How does a small helical protein grip a surface made largely of strands and loops? Polar groups must trade water for new partners, charges need company, and the hydrophobic patches between them need covering. That is the problem posed by our target, sperm-specific class P protein 16 from Rhabditida.

Here is the target: MSLTADPPACTVPAAGGSSTHKLVNGGADKLIFKIKSSNNNEYRIVPVFGFVDPSGSKDVVITRTAGAPKEDKLVVHFAPAPADATDAQAAFAAVTPAGTVTIPMSATA

And here is our starting minibinder, 71 residues long: ESLKEKLEKKIDLAEKLLKERGVKTEKFMKVMRKEVDEAEDDDDYQELMNELYSYADQYSKEIVEILDKIN

This is the structural model for those sequences.
Amino acid sequence: MSLTADPPACTVPAAGGSSTHKLVNGGADKLIFKIKSSNNNEYRIVPVFGFVDPSGSKDVVITRTAGAPKEDKLVVHFAPAPADATDAQAAFAAVTPAGTVTIPMSATA
Amino acid sequence: ESLKEKLEKKIDLAEKLLKERGVKTEKFMKVMRKEVDEAEDDDDYQELMNELYSYADQYSKEIVEILDKIN
């Protein structure tokens, strides 16, 4: 059971910008995920919850607004998806996370 | 107006707009409101705000635009 990010790191201008990352499920189990950000004031993430089908991927868009540059990160918490789950937020509340993938976020001057 | 109050207004509006568009949001909104009640500071409220926007964006960018117009 594995989840990876491609590209593995996010670099955007401190003044604002967007970066798209694929969460890649290399395994045979459908995965459920929740994304947490170390900086919710300058970064918006779409989607924050979701599923990734076996051998599939999901695009995650990171969008930054203007702010002072500092190093930040996203941590994607993932686990096998509960059977017949359709609402990722509701379903994730009852899931024990099985692993994480971290996406460092850098803002350039 | 506090960030909590702003978030609560946006939750109510998003729920209305999503329901008008046929989205079944009951489970999402129940969890969201519970987390608002359990939140301790503005960092928590901002995280929940971003979760609401992410959820709405998956269904309708128009809803996101409407939410951005209210303070």

Every structure I describe is computed, and every verdict on binding is a prediction from a modelled interface, not a measurement. Replacements are always in the binder, and each mutant is compared with the parent, the best design so far.

## Q46L and N50Q

We begin in helix 3, where Gln46 rests on the target's Asn40 and Asn50 hydrogen-bonds to that residue's backbone. For Q46L with N50Q, the model expects binding to rise, so both stay.

Leu46 only grazes the target, but Gln50 bonds to target Asn40 and the backbone of Tyr43 and Ile45, while lying against Arg44 and Ile45. Its extra methylene probably brings the amide within reach of the strand, though the replacements aren't tested separately.

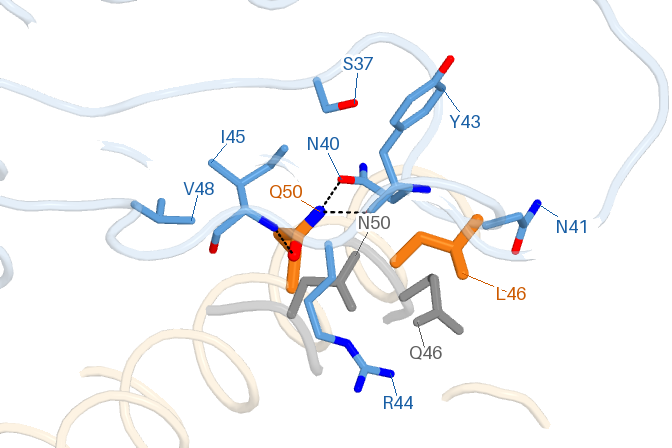
N50Q and Q46L, with old side chains gray, new ones orange, and target residues including Asn40, Tyr43 and Ile45 blue. These views use one predicted model apiece and draw its polar contacts as dashes; some don't hold up in repeat predictions, and the text doesn't count them.

## F28Y and L46V

Phe28 leans on target Gln89, and Leu46 brushes target Asn40 and Asn41. The model says F28Y with L46V greatly weakens the interface. No reliable pose emerges, so I can't choose between blaming the added hydroxyl and blaming valine, a poor helix former.

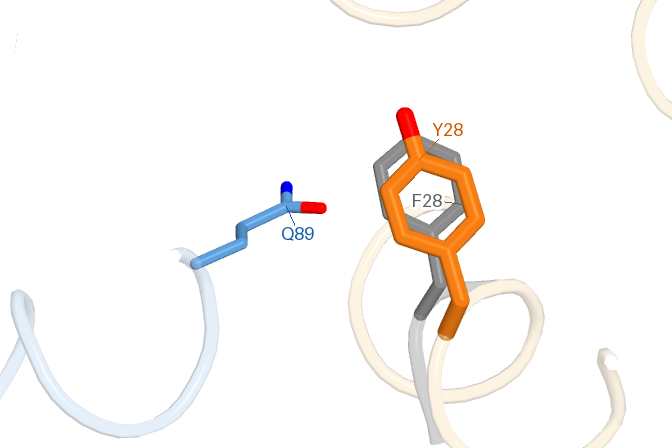
F28Y beside target Gln89.

## E65K

Glu65, in helix 4, has no lasting contact with the target. If I had to sum up the prediction for E65K in a word, it'd be neutral. Lysine finds no partner either, which probably explains it, and we keep the parent.

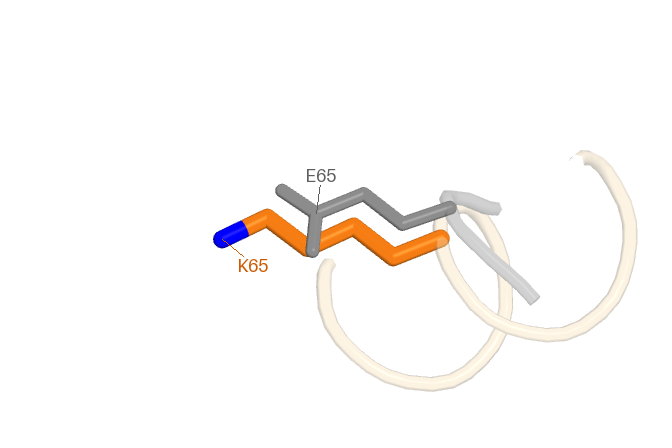
E65K, with no target residue near enough to draw.

## D57I

Asp57, in helix 3, lies against target Val46. If we introduce D57I, we expect roughly steady binding. Isoleucine touches the same valine and seems the natural partner, yet a large hydrophobe apparently adds little. The parent stands.

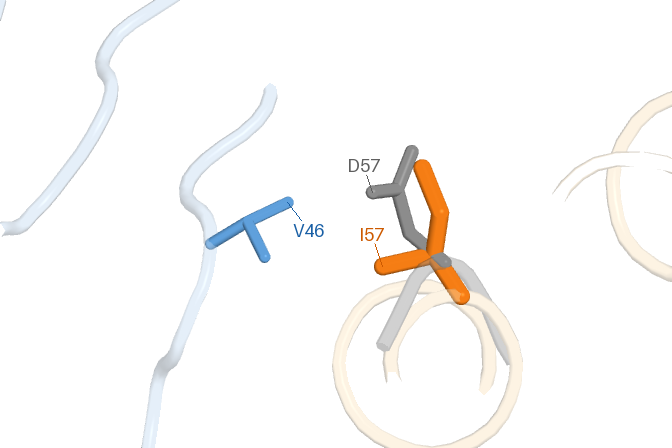
D57I beside target Val46.

## Q58E and S60D

Gln58 skims target Val46 and Pro47, while Ser60 sits in a loop without a regular partner. Following Q58E and S60D, the target is predicted to be bound better, and this becomes the parent.

Glu58 now settles against Pro47, and Asp60 remains unengaged. The closer packing may help, but I can't separate it from the added negative charge.

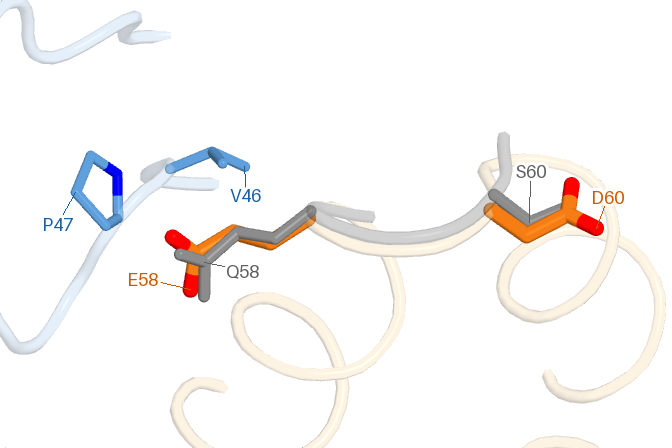
Q58E and S60D, with target Val46 and Pro47.

## F28V, M32E, S54V and E58K

Phe28 and, faintly, Met32 touch target Gln89. Ser54 bonds to the target backbone at Ile45 and Val48, and Glu58 meets target Pro47. With F28V, M32E, S54V and E58K, the modelled binder holds the target far less firmly.

There is no trustworthy complex to inspect. Valine can't make serine's side-chain hydrogen bonds, but that is only one suspect among four.

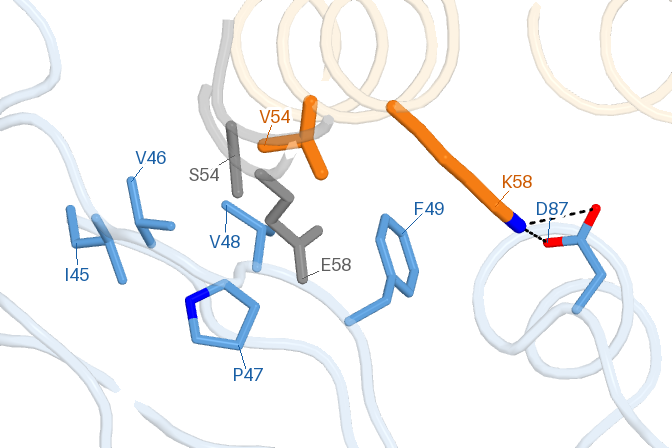
S54V and E58K, with target residues including Ile45, Pro47 and Val48.

## V31H, D57V and E58S

Val31, in helix 2, covers target Gln89 and Ala90, while Asp57 and Glu58 meet target Val46 and Pro47. For V31H, D57V and E58S, the model expects binding to fall.

His31 gains a hydrogen bond to Gln89 but leaves Ala90, and Val57 stays on Val46. Ser58 lets go of Pro47, and binder Ser54 loses its bond to target Ile45. The losses plausibly outweigh the gain.

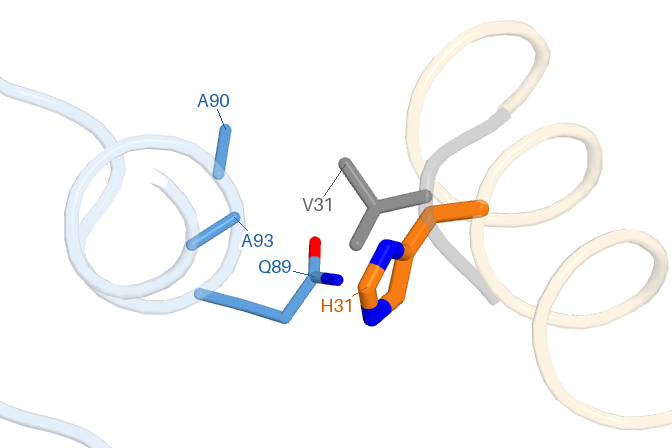
V31H with target Gln89, Ala90 and Ala93.

## Q50K and D57V

Gln50 bonds to target Asn40, Tyr43 and Ile45, and Asp57 touches target Val46. The model says Q50K with D57V severely weakens the interface, leaving no convincing pose.

Since the previous mutant still docks with Val57, I suspect the lysine. An amide both donates and accepts hydrogen bonds, whereas lysine's side chain only donates.

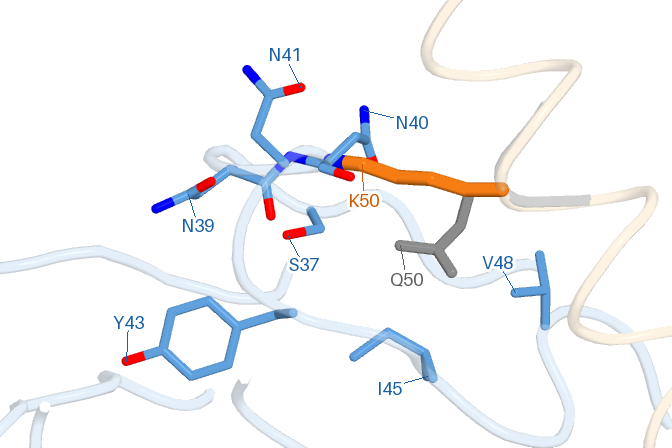
Q50K laid onto the parent's pose, near target Asn40, Tyr43 and Ile45.

## F28R

Now only Phe28 changes, the ring against target Gln89. In a word, the prediction for F28R is worse.

Arginine makes a salt bridge with target Asp87 and a hydrogen bond to Gln89. Meanwhile, binder Val31 loses Gln89 and binder Ser54 loses its bond to target Ile45. Attractive local contacts may come at the expense of the wider fit.

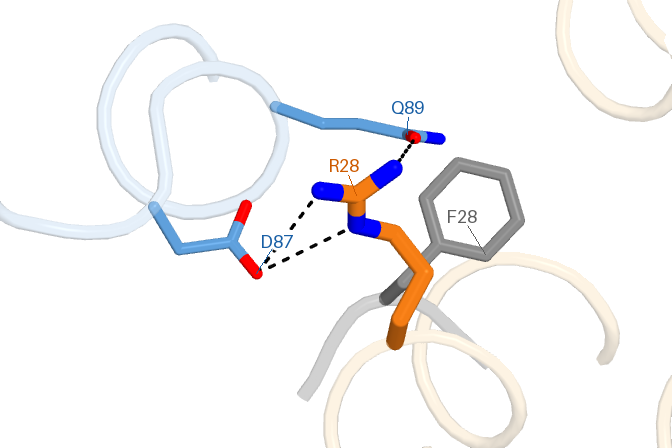
F28R with target Asp87 and Gln89.

## E1M, K27I and Y59R

Glu1 and Tyr59 have no regular target partners, and Lys27 brushes target Asp87, Gln89 and Ala90. Following E1M, K27I and Y59R, the target is expected to be bound better, so we carry all three forward.

Ile27 merely skims Asp87 and Ala90, the other two remain unengaged, and binder Ser54 loses its bond to target Ile45. The contacts don't explain this gain, but they suggest that bond is dispensable.

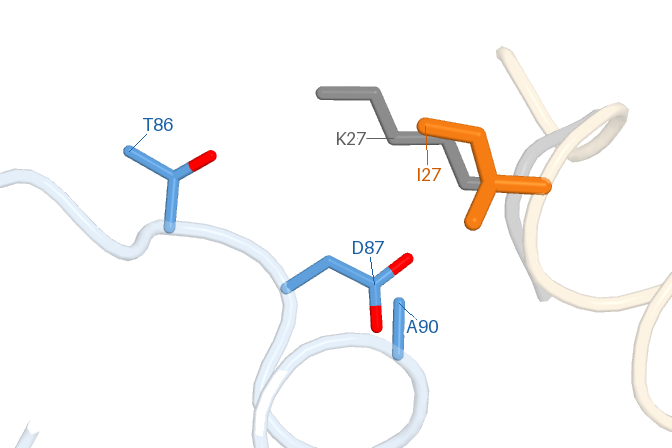
K27I with target Thr86, Asp87 and Ala90.

## I27N, M32Y and Q50Y

Ile27 and Met32 lightly touch the target around Ala90 and Gln89, while Gln50 bonds to its strand. With I27N, M32Y and Q50Y, the binder is predicted to hold much less firmly, and its placement becomes uncertain. Tyrosine's ring probably can't stand in for the slender amide at position 50, although the other replacements may contribute.

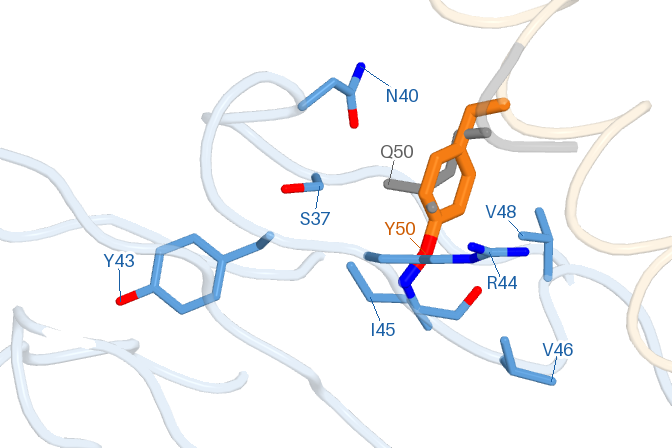
Q50Y among target residues including Asn40, Tyr43 and Ile45.

## D57A

Back to Asp57, against target Val46. For D57A, the model expects binding to rise, and alanine stays.

The contact with Val46 persists. Isoleucine also removes the charge, without benefit, so I infer that alanine's small size or its preference for helices is what matters.

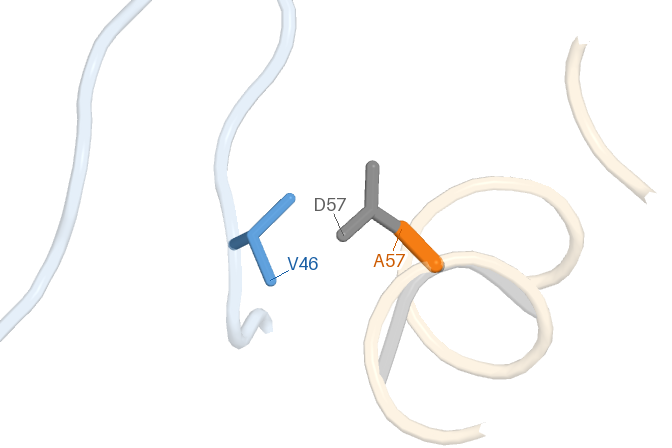
D57A beside target Val46.

## E51Y and D68Y

Glu51 forms a salt bridge with target Lys34 and touches Phe49; Asp68 pairs with target Arg44. The model says E51Y with D68Y weakens the interface.

Tyr51 lies against target Lys34, Val48 and Phe49, and Tyr68 against Arg44. Binder Glu47 switches from Lys34 to target Lys36. Aromatic packing apparently doesn't repay the loss of both acids.

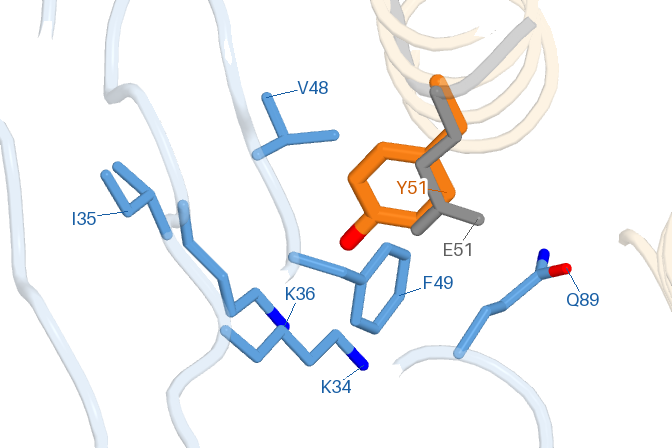
E51Y with target residues including Lys34, Val48 and Phe49.

## M32L, Q50A, E51A and E58P

Met32 grazes target Gln89, Gln50 bonds to the strand, Glu51 pairs with target Lys34, and Glu58 meets target Pro47. I'd sum up the prediction for M32L, Q50A, E51A and E58P as far worse.

No dependable pose remains. The alanines remove polar contacts and proline may distort helix 3, so several causes are plausible.

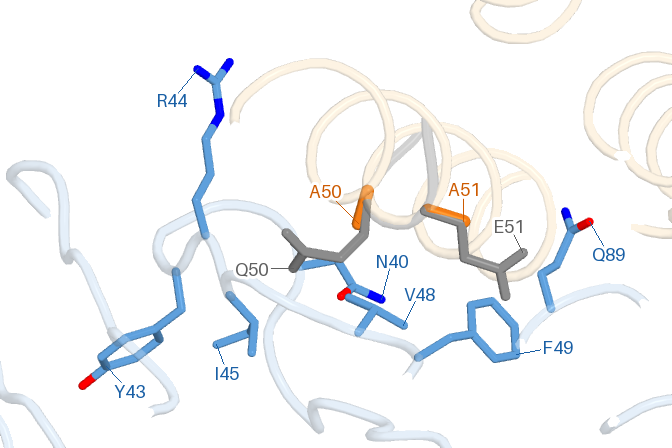
Q50A and E51A laid onto the parent's pose, near target Asn40, Ile45 and Phe49.

## T25S, F28G, V31I and E35K

Phe28 and Val31 both rest on target Gln89, while Thr25 and Glu35 make no persistent target contact. If we introduce T25S, F28G, V31I and E35K, we see tighter predicted binding, and we have a new parent.

Gly28 bonds to Gln89 through its backbone, Ile31 covers Gln89 and Ala90, and binder Tyr55 now reaches Gln89 too. Ser25 stays unengaged, and Lys35 sits near the like charge of target Lys34. Removing the ring may let helix 2 nestle closer, but the credit belongs to the set.

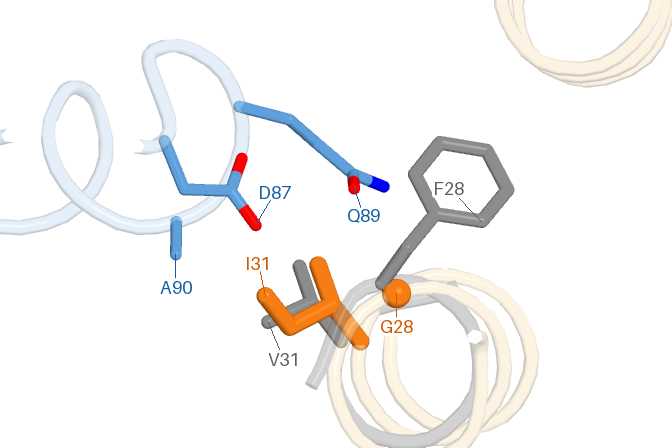
V31I and F28G with target Asp87, Gln89 and Ala90.

## Q50N and S54N

Gln50 and Ser54 both bond to the target's backbone, the serine at Val48. Following Q50N and S54N, the target is predicted to be bound far worse, with no well-defined complex.

Asparagine may be too short at 50 and too bulky at 54. The starting design docks with Asn50, so shortening alone may not explain this.

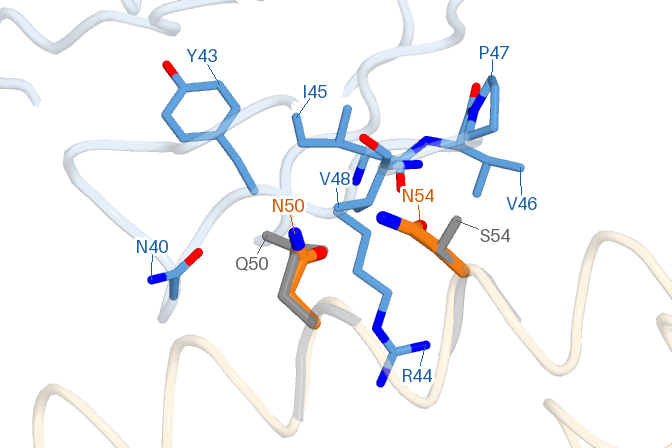
Q50N and S54N laid onto the parent's pose, near target Tyr43, Ile45 and Val48.

## Y55T and D68Q

Tyr55 leans on target Gln89, and Asp68 pairs with target Arg44. With Y55T and D68Q, the modelled grip is far less firm.

Thr55 hardly reaches the target, and Gln68 loses the salt bridge. Binder Gly28 and Ile31 release Gln89, and Ala57 leaves target Val46. Some helix 3 contacts appear, including Glu47 with target Lys36, suggesting a shift into a poorer fit.

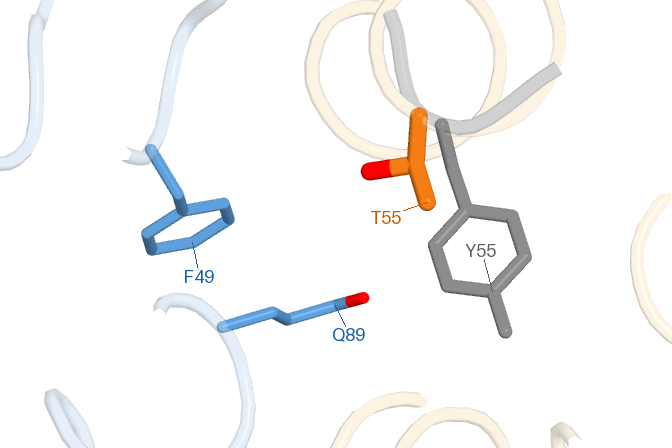
Y55T with target Phe49 and Gln89.

## E51V

Glu51 pairs with target Lys34 and lies on target Phe49. For E51V, the model expects binding to hold, and the parent stays.

Valine keeps Phe49 but gives up the salt bridge, and binder Gly28 loses its bond to target Gln89. Binder Lys35 no longer sits close to Lys34, which may compensate.

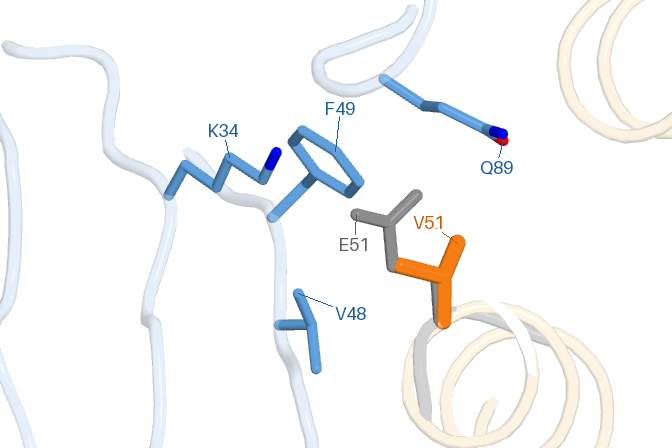
E51V with target Lys34, Val48, Phe49 and Gln89.

## E47S

Glu47 also pairs with target Lys34. The model says E47S leaves the interface about as strong, so we keep the parent. Serine just brushes target Asn40; perhaps binder Glu51 is partner enough for that lysine.

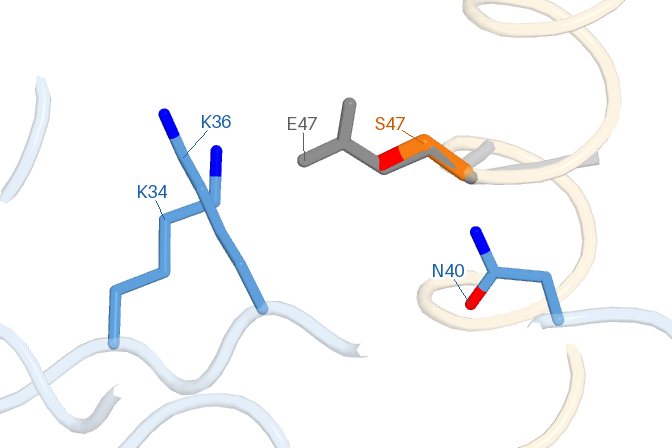
E47S with target Lys34, Lys36 and Asn40.

## What this target wants

The best design overall is the mutant that adds T25S, F28G, V31I and E35K. Its interface is confidently modelled, and it is predicted to bind far better than the start.

Its sequence is: MSLKEKLEKKIDLAEKLLKERGVKSEIGMKIMRKKVDEAEDDDDYLELMQELYSYAAERDKEIVEILDKIN

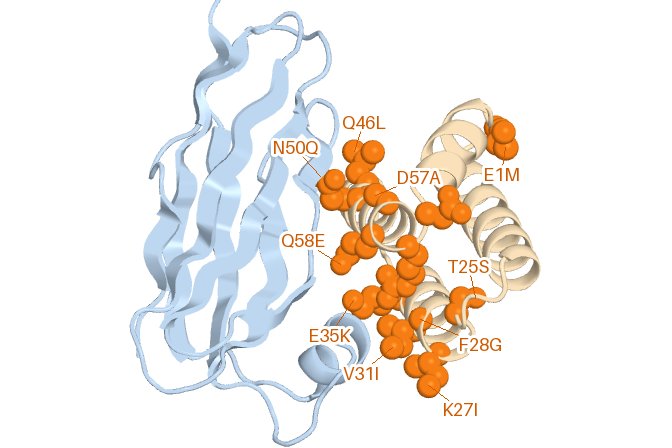
The final complex, with the target pale blue, the binder pale orange, and side chains that differ from the start as orange spheres.

The predictions favor a helix that offers hydrogen bonds to the target's backbone: glutamine at binder position 50 for target Tyr43 and Ile45, and serine at 54 for target Val48. Every mutant that replaces Gln50 or Ser54 loses its pose, although each carries other replacements too. Further along, they favor a small Ala57 against target Val46, with Glu58 on target Pro47.

Around target Gln89 and Ala90, the preferred arrangement combines the binder's tiny Gly28, hydrophobic Ile31 and aromatic Tyr55. An acid at binder position 68 appears to suit target Arg44, whereas either acid facing target Lys34 can go individually at little predicted cost.

The predictions discourage arginine at 28, giving up the acids at 51 and 68 for tyrosines, and losing Tyr55 together with Asp68. Above all, they favor leaving the glutamine and serine on the target's backbone undisturbed.